Student: The target is the minor tail protein, with this sequence: MMTLSEVLEHVGGKVVYRAPHVADDQPGEEGVITGASSIYAFVRFGADVGSMATPAENLTLVAPPVEEPEPES

The starting binder is this nanobody, numbered sequentially along its chain: QVQLQESGGGLEQPGGSLRLSCATSGVTVSRYAVGWYRQAPGKQRELVATFFHLNHTRYADFVEGRFTISRDNAKNTVYLQMNGLRPEDTAVYYCHALRLDGETGTELDYWGQGTQVTVSS

Predicted complex (target, then binder):
Amino acid sequence: MMTLSEVLEHVGGKVVYRAPHVADDQPGEEGVITGASSIYAFVRFGADVGSMATPAENLTLVAPPVEEPEPES
Amino acid sequence: QVQLQESGGGLEQPGGSLRLSCATSGVTVSRYAVGWYRQAPGKQRELVATFFHLNHTRYADFVEGRFTISRDNAKNTVYLQMNGLRPEDTAVYYCHALRLDGETGTELDYWGQGTQVTVSS
Repeated sequence: MMTLSEVLEHVGGKVVYRAPHVADDQPGEEGVITGASSIYAFVRFGADVGSMATPAENLTLVAPPVEEPEPES
Repeated sequence: QVQLQESGGGLEQPGGSLRLSCATSGVTVSRYAVGWYRQAPGKQRELVATFFHLNHTRYADFVEGRFTISRDNAKNTVYLQMNGLRPEDTAVYYCHALRLDGETGTELDYWGQGTQVTVSS
């Protein structure tokens, strides 16, 4: 369970998203934090090029951000 | 071109039901958090319900189990089923879609033009 402040401090970090209706013993969905709005985290899941608005409280940090490679400008 | 078009509003009696639709084009609705907001005259716009990734739904406390948000990916449409309507539910209801664009890194946030819901007192 993360706060928006924690999300913003960990942009690039790996998280697991769990919807509340999913049983606790089921795997969540892994994604990468890409930012936050005023009320939601943005998380990139799978091969999507964009990010989904996701409640921060449903995220668990799995790995901290690594130093990101330079994107092609 | 991105468009969100609400429909299904109207006049209803207390205790009645309405189903609002938010038809979307120019986007894949399953890639967005899609929410319903409402605004009554003289009040601030307030969140009613949101449909998130993995079929995660959230509702404002005032909904009290009366409304259900749903999504039909094949029709690219989000719905709000409103039951047990009360006069205080009278408002313009807006559809809102939110995502972070991977190409520009900017928030993509789109609003419909609204549909009026009126519940007689």

Tutor: All the structures and effects here are a model's predictions, untested by experiment.

Student: What does the first trial, L98V/E107D in the nanobody's CDR3, do?

Tutor: It is predicted to be deleterious. Binder L98 rests against target Y40, F42 and A53, and binder E107 against target S37 and F42. Both mutations keep the chemistry but shorten the side chain, so reach may matter here. The model cannot place the variant reliably, however, and the starting sequence remains the working design.

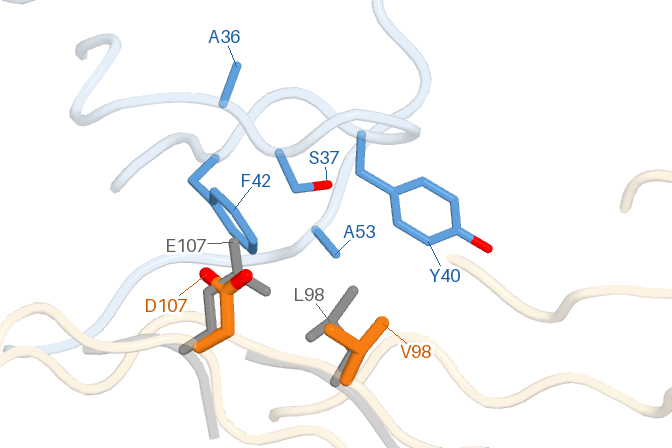
L98V/E107D near target S37, Y40, F42 and A53, with old side chains gray, new ones orange and target residues blue. In every panel, a dashed line is a polar contact in that particular model; some don't hold up in repeat predictions, and the text doesn't count them.

Student: How about H53F/L54Y/G102S?

Tutor: That variant is less likely to bind, by the model. In CDR2, H53 lies against target Y17, E29, F45 and M52, hydrogen-bonding to E29, while L54 leans on target Y17. G102 in CDR3 grazes target V49 and G50. The new contacts are uncertain, but phenylalanine's side chain cannot hydrogen-bond to a glutamate, which may contribute.

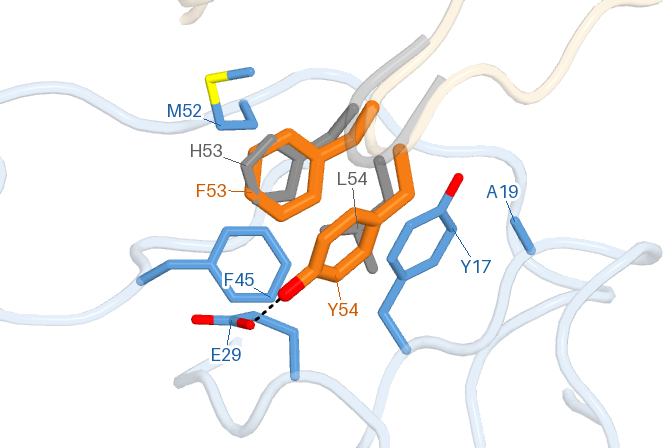
H53F/L54Y beside target Y17, E29, F45 and M52.

Student: And L54G/N55G/L100H?

Tutor: It is computed to be unfavorable, with no dependable binding geometry. Originally, binder L100 touches target T34, F42 and S51 and pairs its backbone with that of S51, while binder N55 only brushes target H21. Histidine may fit poorly in the leucine's place, or two adjacent glycines may make CDR2 too flexible.

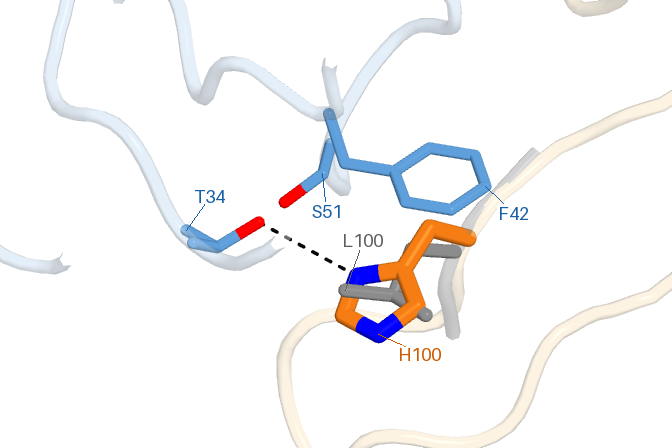
L100H with target T34, F42 and S51.

Student: What happens with F52H/H56Q/L98Q?

Tutor: Binding becomes less likely, by the model. In CDR2, F52 sits against target Y40 and P55, and H56 hydrogen-bonds to target Y17 while touching A19, P20 and P55. The variant's placement is unclear. Making binder positions 52 and 98 polar and removing the ring at 56 could each cost close packing.

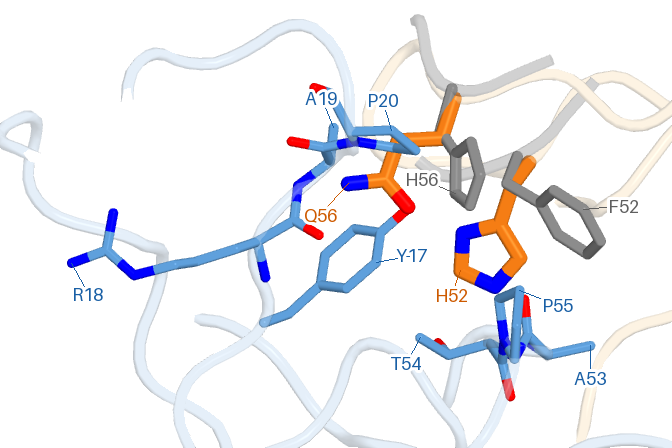
F52H/H56Q overlaid on the working design's pose, near target Y17, A19, P20 and P55.

Student: How does S30F/L54S/R99L fare?

Tutor: The combination is predicted to be deleterious. R99 in CDR3 forms a salt bridge with target D48, which leucine cannot do. Serine offers target Y17 less surface than binder L54 does, and CDR1's S30, which just reaches target M52, becomes bulky. Without a trustworthy structure, any of these could be responsible.

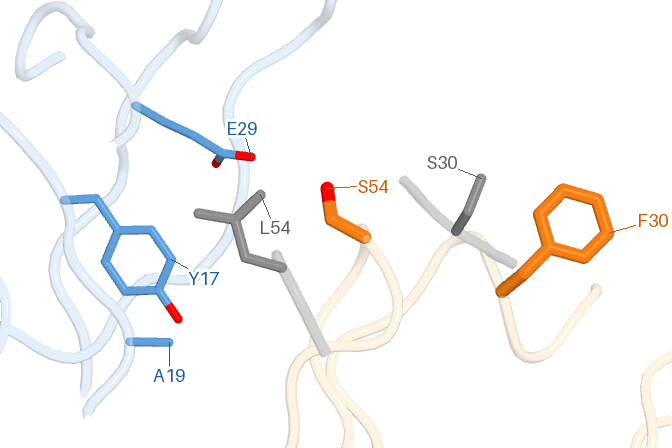
S30F/L54S with target Y17, A19 and E29.

Student: What about F52W/N55R?

Tutor: This pair is computed to be unfavorable, and its contacts are unresolved. Tryptophan may be too large for the place binder F52 occupies against target Y40 and P55, though the new arginine also adds bulk and charge at a position near target H21.

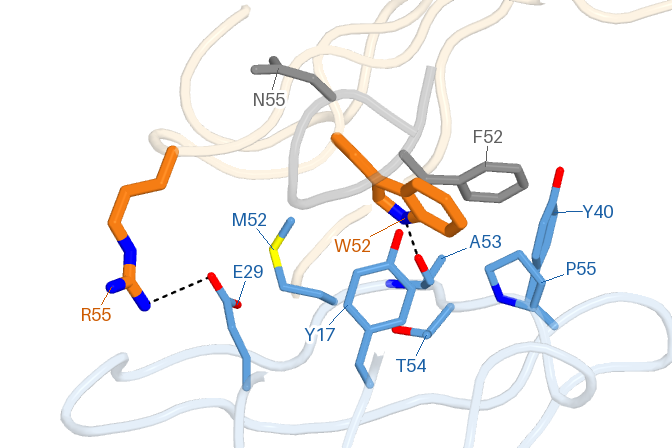
F52W/N55R among target Y17, E29, Y40 and P55.

Student: And Y32V/F52Y?

Tutor: By the model, it is less likely to bind. Y32 in CDR1 has only a glancing contact with target M52, while F52Y adds a hydroxyl to a ring already seated on the target. That hydroxyl may be hard to accommodate, or valine may alter CDR1. No reliable arrangement emerges to distinguish these ideas.

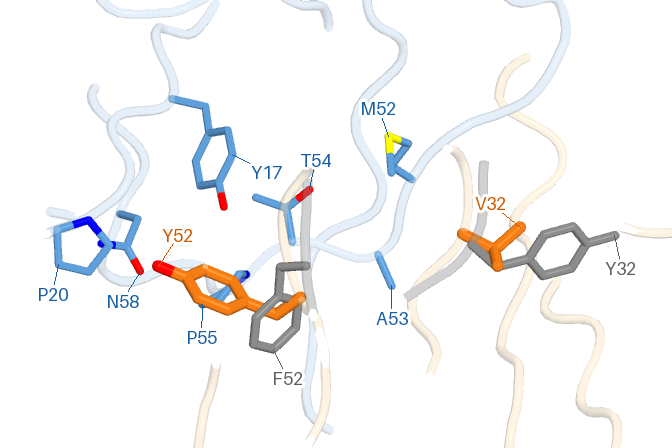
Y32V/F52Y overlaid on the working design's pose, near target M52, A53 and P55.

Student: What does R58G/L100Q do?

Tutor: It is predicted to be neutral, so the working design stays. Binder R58, in CDR2, gives up its salt bridge to target E57. Binder Q100 keeps the packing against target T34 and F42 and the backbone bond to S51, and adds hydrogen bonds to T34. Both mutations may be harmless, or a gain may offset a loss.

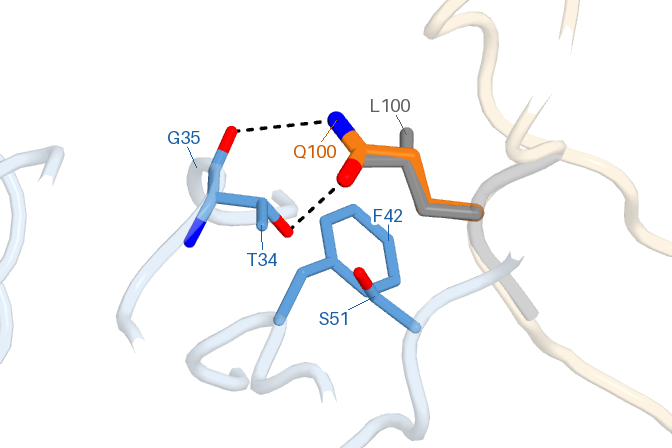
L100Q beside target T34, G35, F42 and S51.

Student: And R58Q alone?

Tutor: It is about as likely to bind, by the model, and is not kept. Glutamine replaces the salt bridge to target E57 with a hydrogen bond and lies against target P55. A positive charge therefore seems dispensable here.

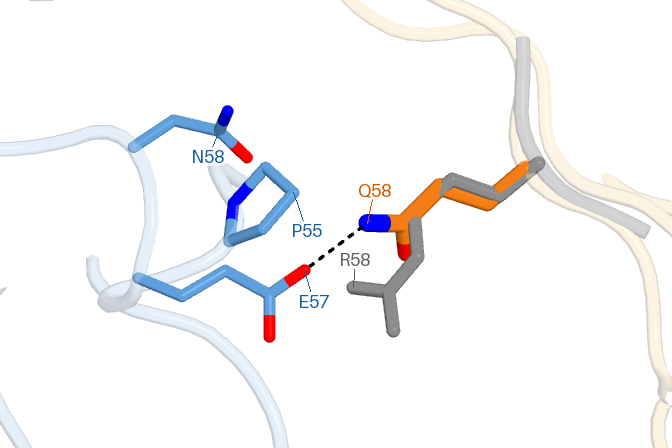
R58Q near target P55, E57 and N58.

Student: What comes of T28I?

Tutor: The mutation is predicted to be neutral and is set aside. Neither threonine nor isoleucine makes a lasting target contact from this CDR1 position, which fits the lack of effect.

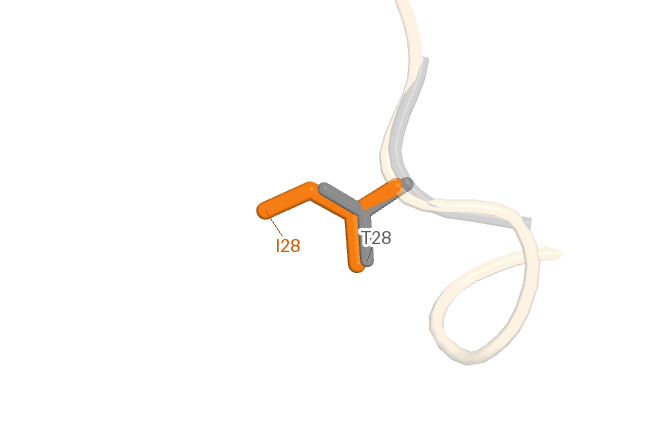
T28I, with no target residue close enough to draw.

Student: How about H53R/E103Y?

Tutor: This pair is predicted to be beneficial and enters the working design. Binder R53 keeps histidine's backbone hydrogen bond to target Y17 and its packing against Y17, E29, F45 and M52, but the hydrogen bond to E29 becomes a salt bridge. Arginine plausibly suits this patch because its long stem can lie along nonpolar groups while its tip meets the acid. In CDR3, Y103 reaches target V49, where glutamate had no stable contact, and binder F52 now also touches target A53. The trial does not separate the two mutations' contributions.

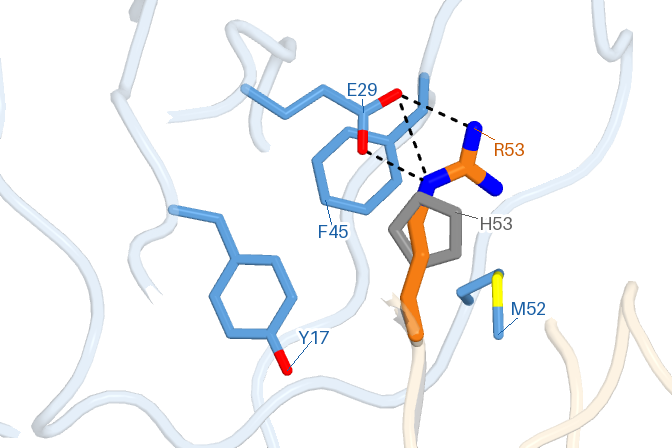
H53R among target Y17, E29, F45 and M52.

Student: From there, what does R31Q/L98F/L100F do?

Tutor: It is computed to be strongly unfavorable, with no credible placement on the target. CDR1's R31, initially salt-bridged to target D48, only skims D48 and M52 in the working design. Both binder leucines contact target F42, so two added rings might crowd that area.

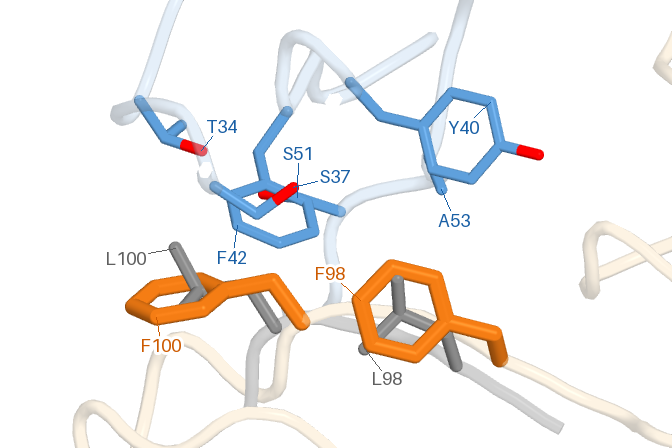
L98F/L100F with target T34, Y40, F42, S51 and A53.

Student: And L98D/D101Q/G102W?

Tutor: That variant is far less likely to bind, by the model. Aspartate puts a charge where binder L98 meets the largely nonpolar target Y40, F42 and A53. Binder D101 and G102 only graze the target around G50, but replacing them could reshape CDR3. These are inferences, since the new contacts cannot be assigned.

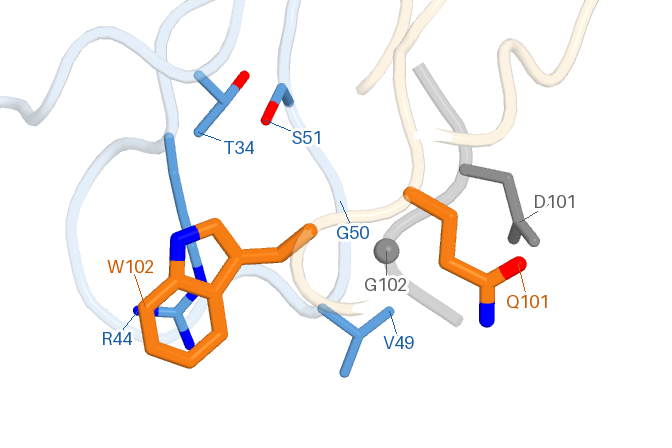
D101Q/G102W near target R44, V49, G50 and S51.

Student: What about L54N?

Tutor: It is predicted to be strongly beneficial and is carried forward. Asparagine keeps the backbone hydrogen bond to target H21 but loses leucine's packing against target Y17, and binder F52 loses its contact with target A53. The contacts do not explain the gain. Asparagine may suit the loop's shape, and the earlier tyrosine, glycine and serine cannot test that idea because each came with other mutations.

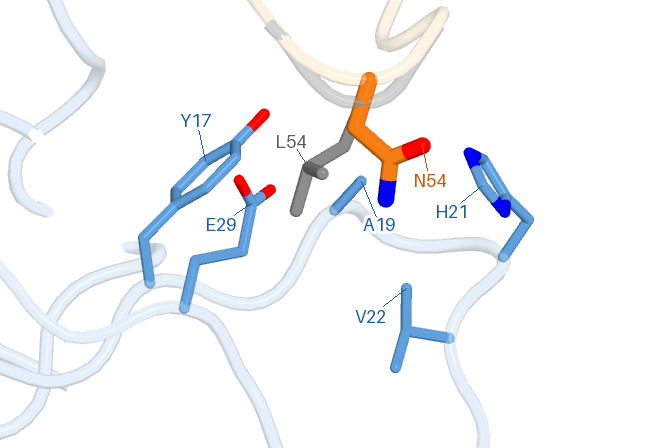
L54N beside target Y17, A19, H21 and V22.

Student: How does L98F/L100T/G102V turn out?

Tutor: It is computed to be highly unfavorable. Binder F98 keeps leucine's partners and adds target S37. Binder T100 loses packing against target T34 and S51 but gains a hydrogen bond to S51, while binder V102 settles against target V49 and G50, with a backbone bond to V49. Added contacts thus need not improve a prediction. The lost packing or strain around the larger ring might outweigh them.

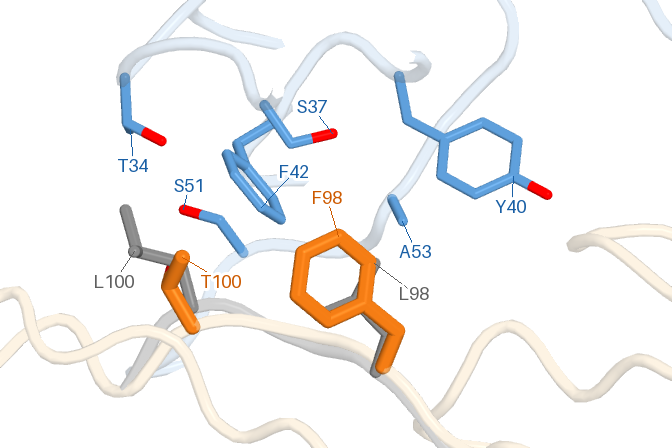
L98F/L100T with target T34, S37, Y40, F42 and S51.

Student: And Y32F/R58T/L98A?

Tutor: Binding is much less likely, by the model. Binder A98 still reaches target Y40 but no longer F42 or A53, plausibly leaving a gap. Binder T58 loses arginine's contacts with target P55 and E57, and binder H56 also parts from P55, so alanine cannot take all the blame. Binder F32 brushes target M52 as tyrosine does.

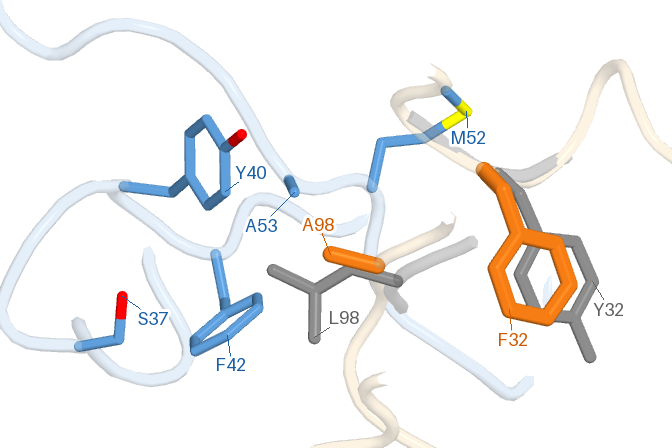
Y32F/L98A near target Y40, F42, M52 and A53.

Student: What does T50I/N55A/R58E do?

Tutor: It is computed to be favorable, and all three mutations join the working design. In CDR2, I50 trades threonine's hydrogen bond to target Y40 for packing against that residue. Binder F52 regains target A53, and binder A55 stays in faint contact with target H21. Binder E58 loses the salt bridge and the contact with target P55, and puts a negative charge near target E57, which should repel it. Better nonpolar packing may outweigh that cost, but no mutation is isolated here.

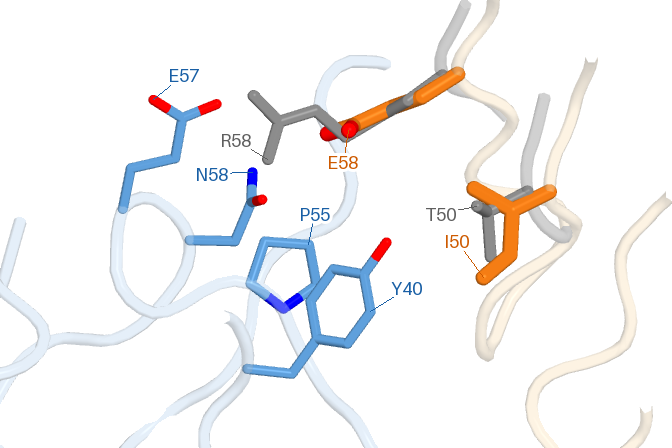
T50I/R58E beside target Y40, P55, E57 and N58.

Student: How about R31P/L98Y?

Tutor: The pair is predicted to be strongly deleterious. Binder Y98 retains target Y40, F42 and A53, but binder I50 loses its contact with Y40, suggesting that the larger ring disturbs neighboring packing. Proline drops binder R31's faint contact with target D48 and may also distort CDR1.

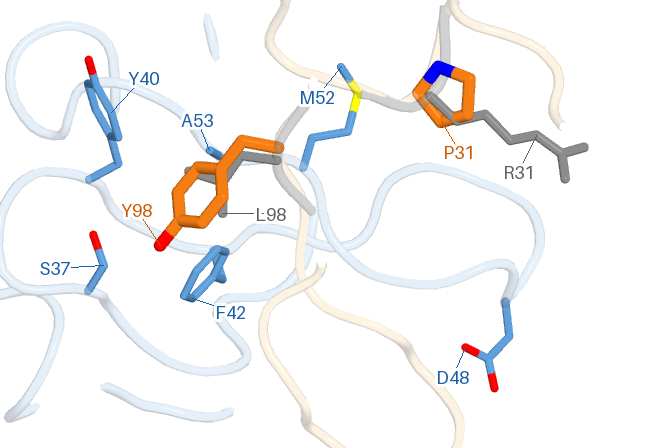
R31P/L98Y with target Y40, F42, D48, M52 and A53.

Student: And R31V/L100M?

Tutor: This variant is less likely to bind, by the model. Binder V31 skims target D48 and M52 as arginine does. Binder M100 keeps target F42 and the backbone bond to S51, while its packing shifts from S51 to T34. Such small differences leave the result unexplained.

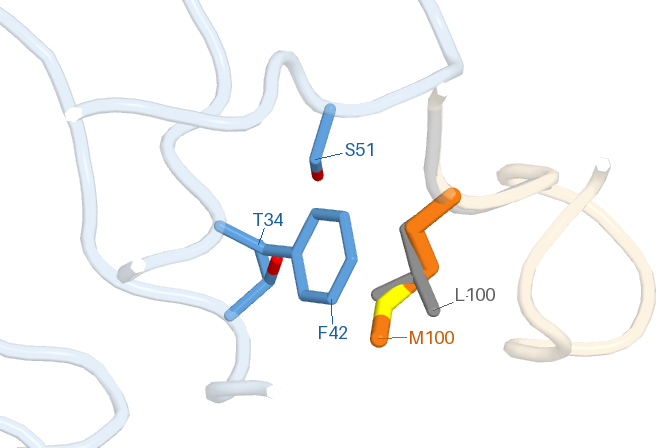
L100M beside target T34, F42 and S51.

Student: Which design is best overall?

Tutor: The working design carrying T50I/H53R/L54N/N55A/R58E/E103Y. By the model, it is far more likely to bind than the start, and its interface is predicted with confidence. Its sequence is: QVQLQESGGGLEQPGGSLRLSCATSGVTVSRYAVGWYRQAPGKQRELVAIFFRNAHTEYADFVEGRFTISRDNAKNTVYLQMNGLRPEDTAVYYCHALRLDGYTGTELDYWGQGTQVTVSS

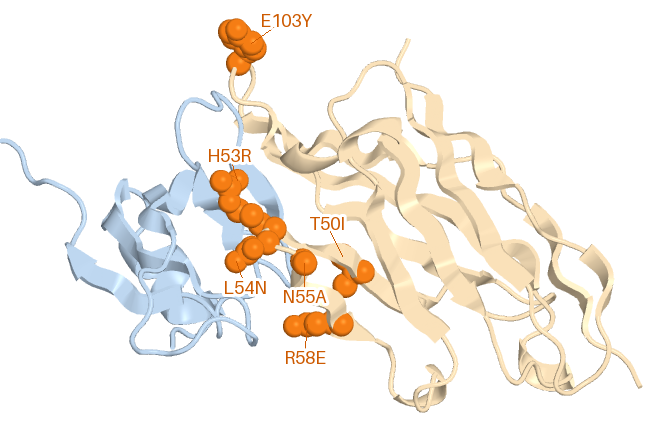
The whole final complex, with the target pale blue, the binder pale orange and side chains that differ from the start as orange spheres.

Student: So what does this target want from a binder?

Tutor: The predictions favor an interface carried by CDR2 and CDR3. In CDR2, they favor nonpolar I50 and F52 against target Y40, an arginine at 53 that lies along target Y17, F45 and M52 and pairs with E29, and H56 hydrogen-bonding to target Y17. Asparagine at binder position 54 is the only gain traced to a single mutation, though its cause is unclear.

In CDR3, they favor leucine at 98 against target Y40, F42 and A53, and R99 paired with target D48. Binder L100 covers target F42 and bonds to the backbone of S51, with glutamine a possible alternative, while binder Y103 extends the interface to target V49.

The predictions argue most consistently against replacing binder L98, whether with smaller, aromatic, polar or charged residues, and also against changing binder F52, though those mutations always came with others. Binder position 58 appears not to need its salt bridge, but nothing shows that glutamate itself helps there.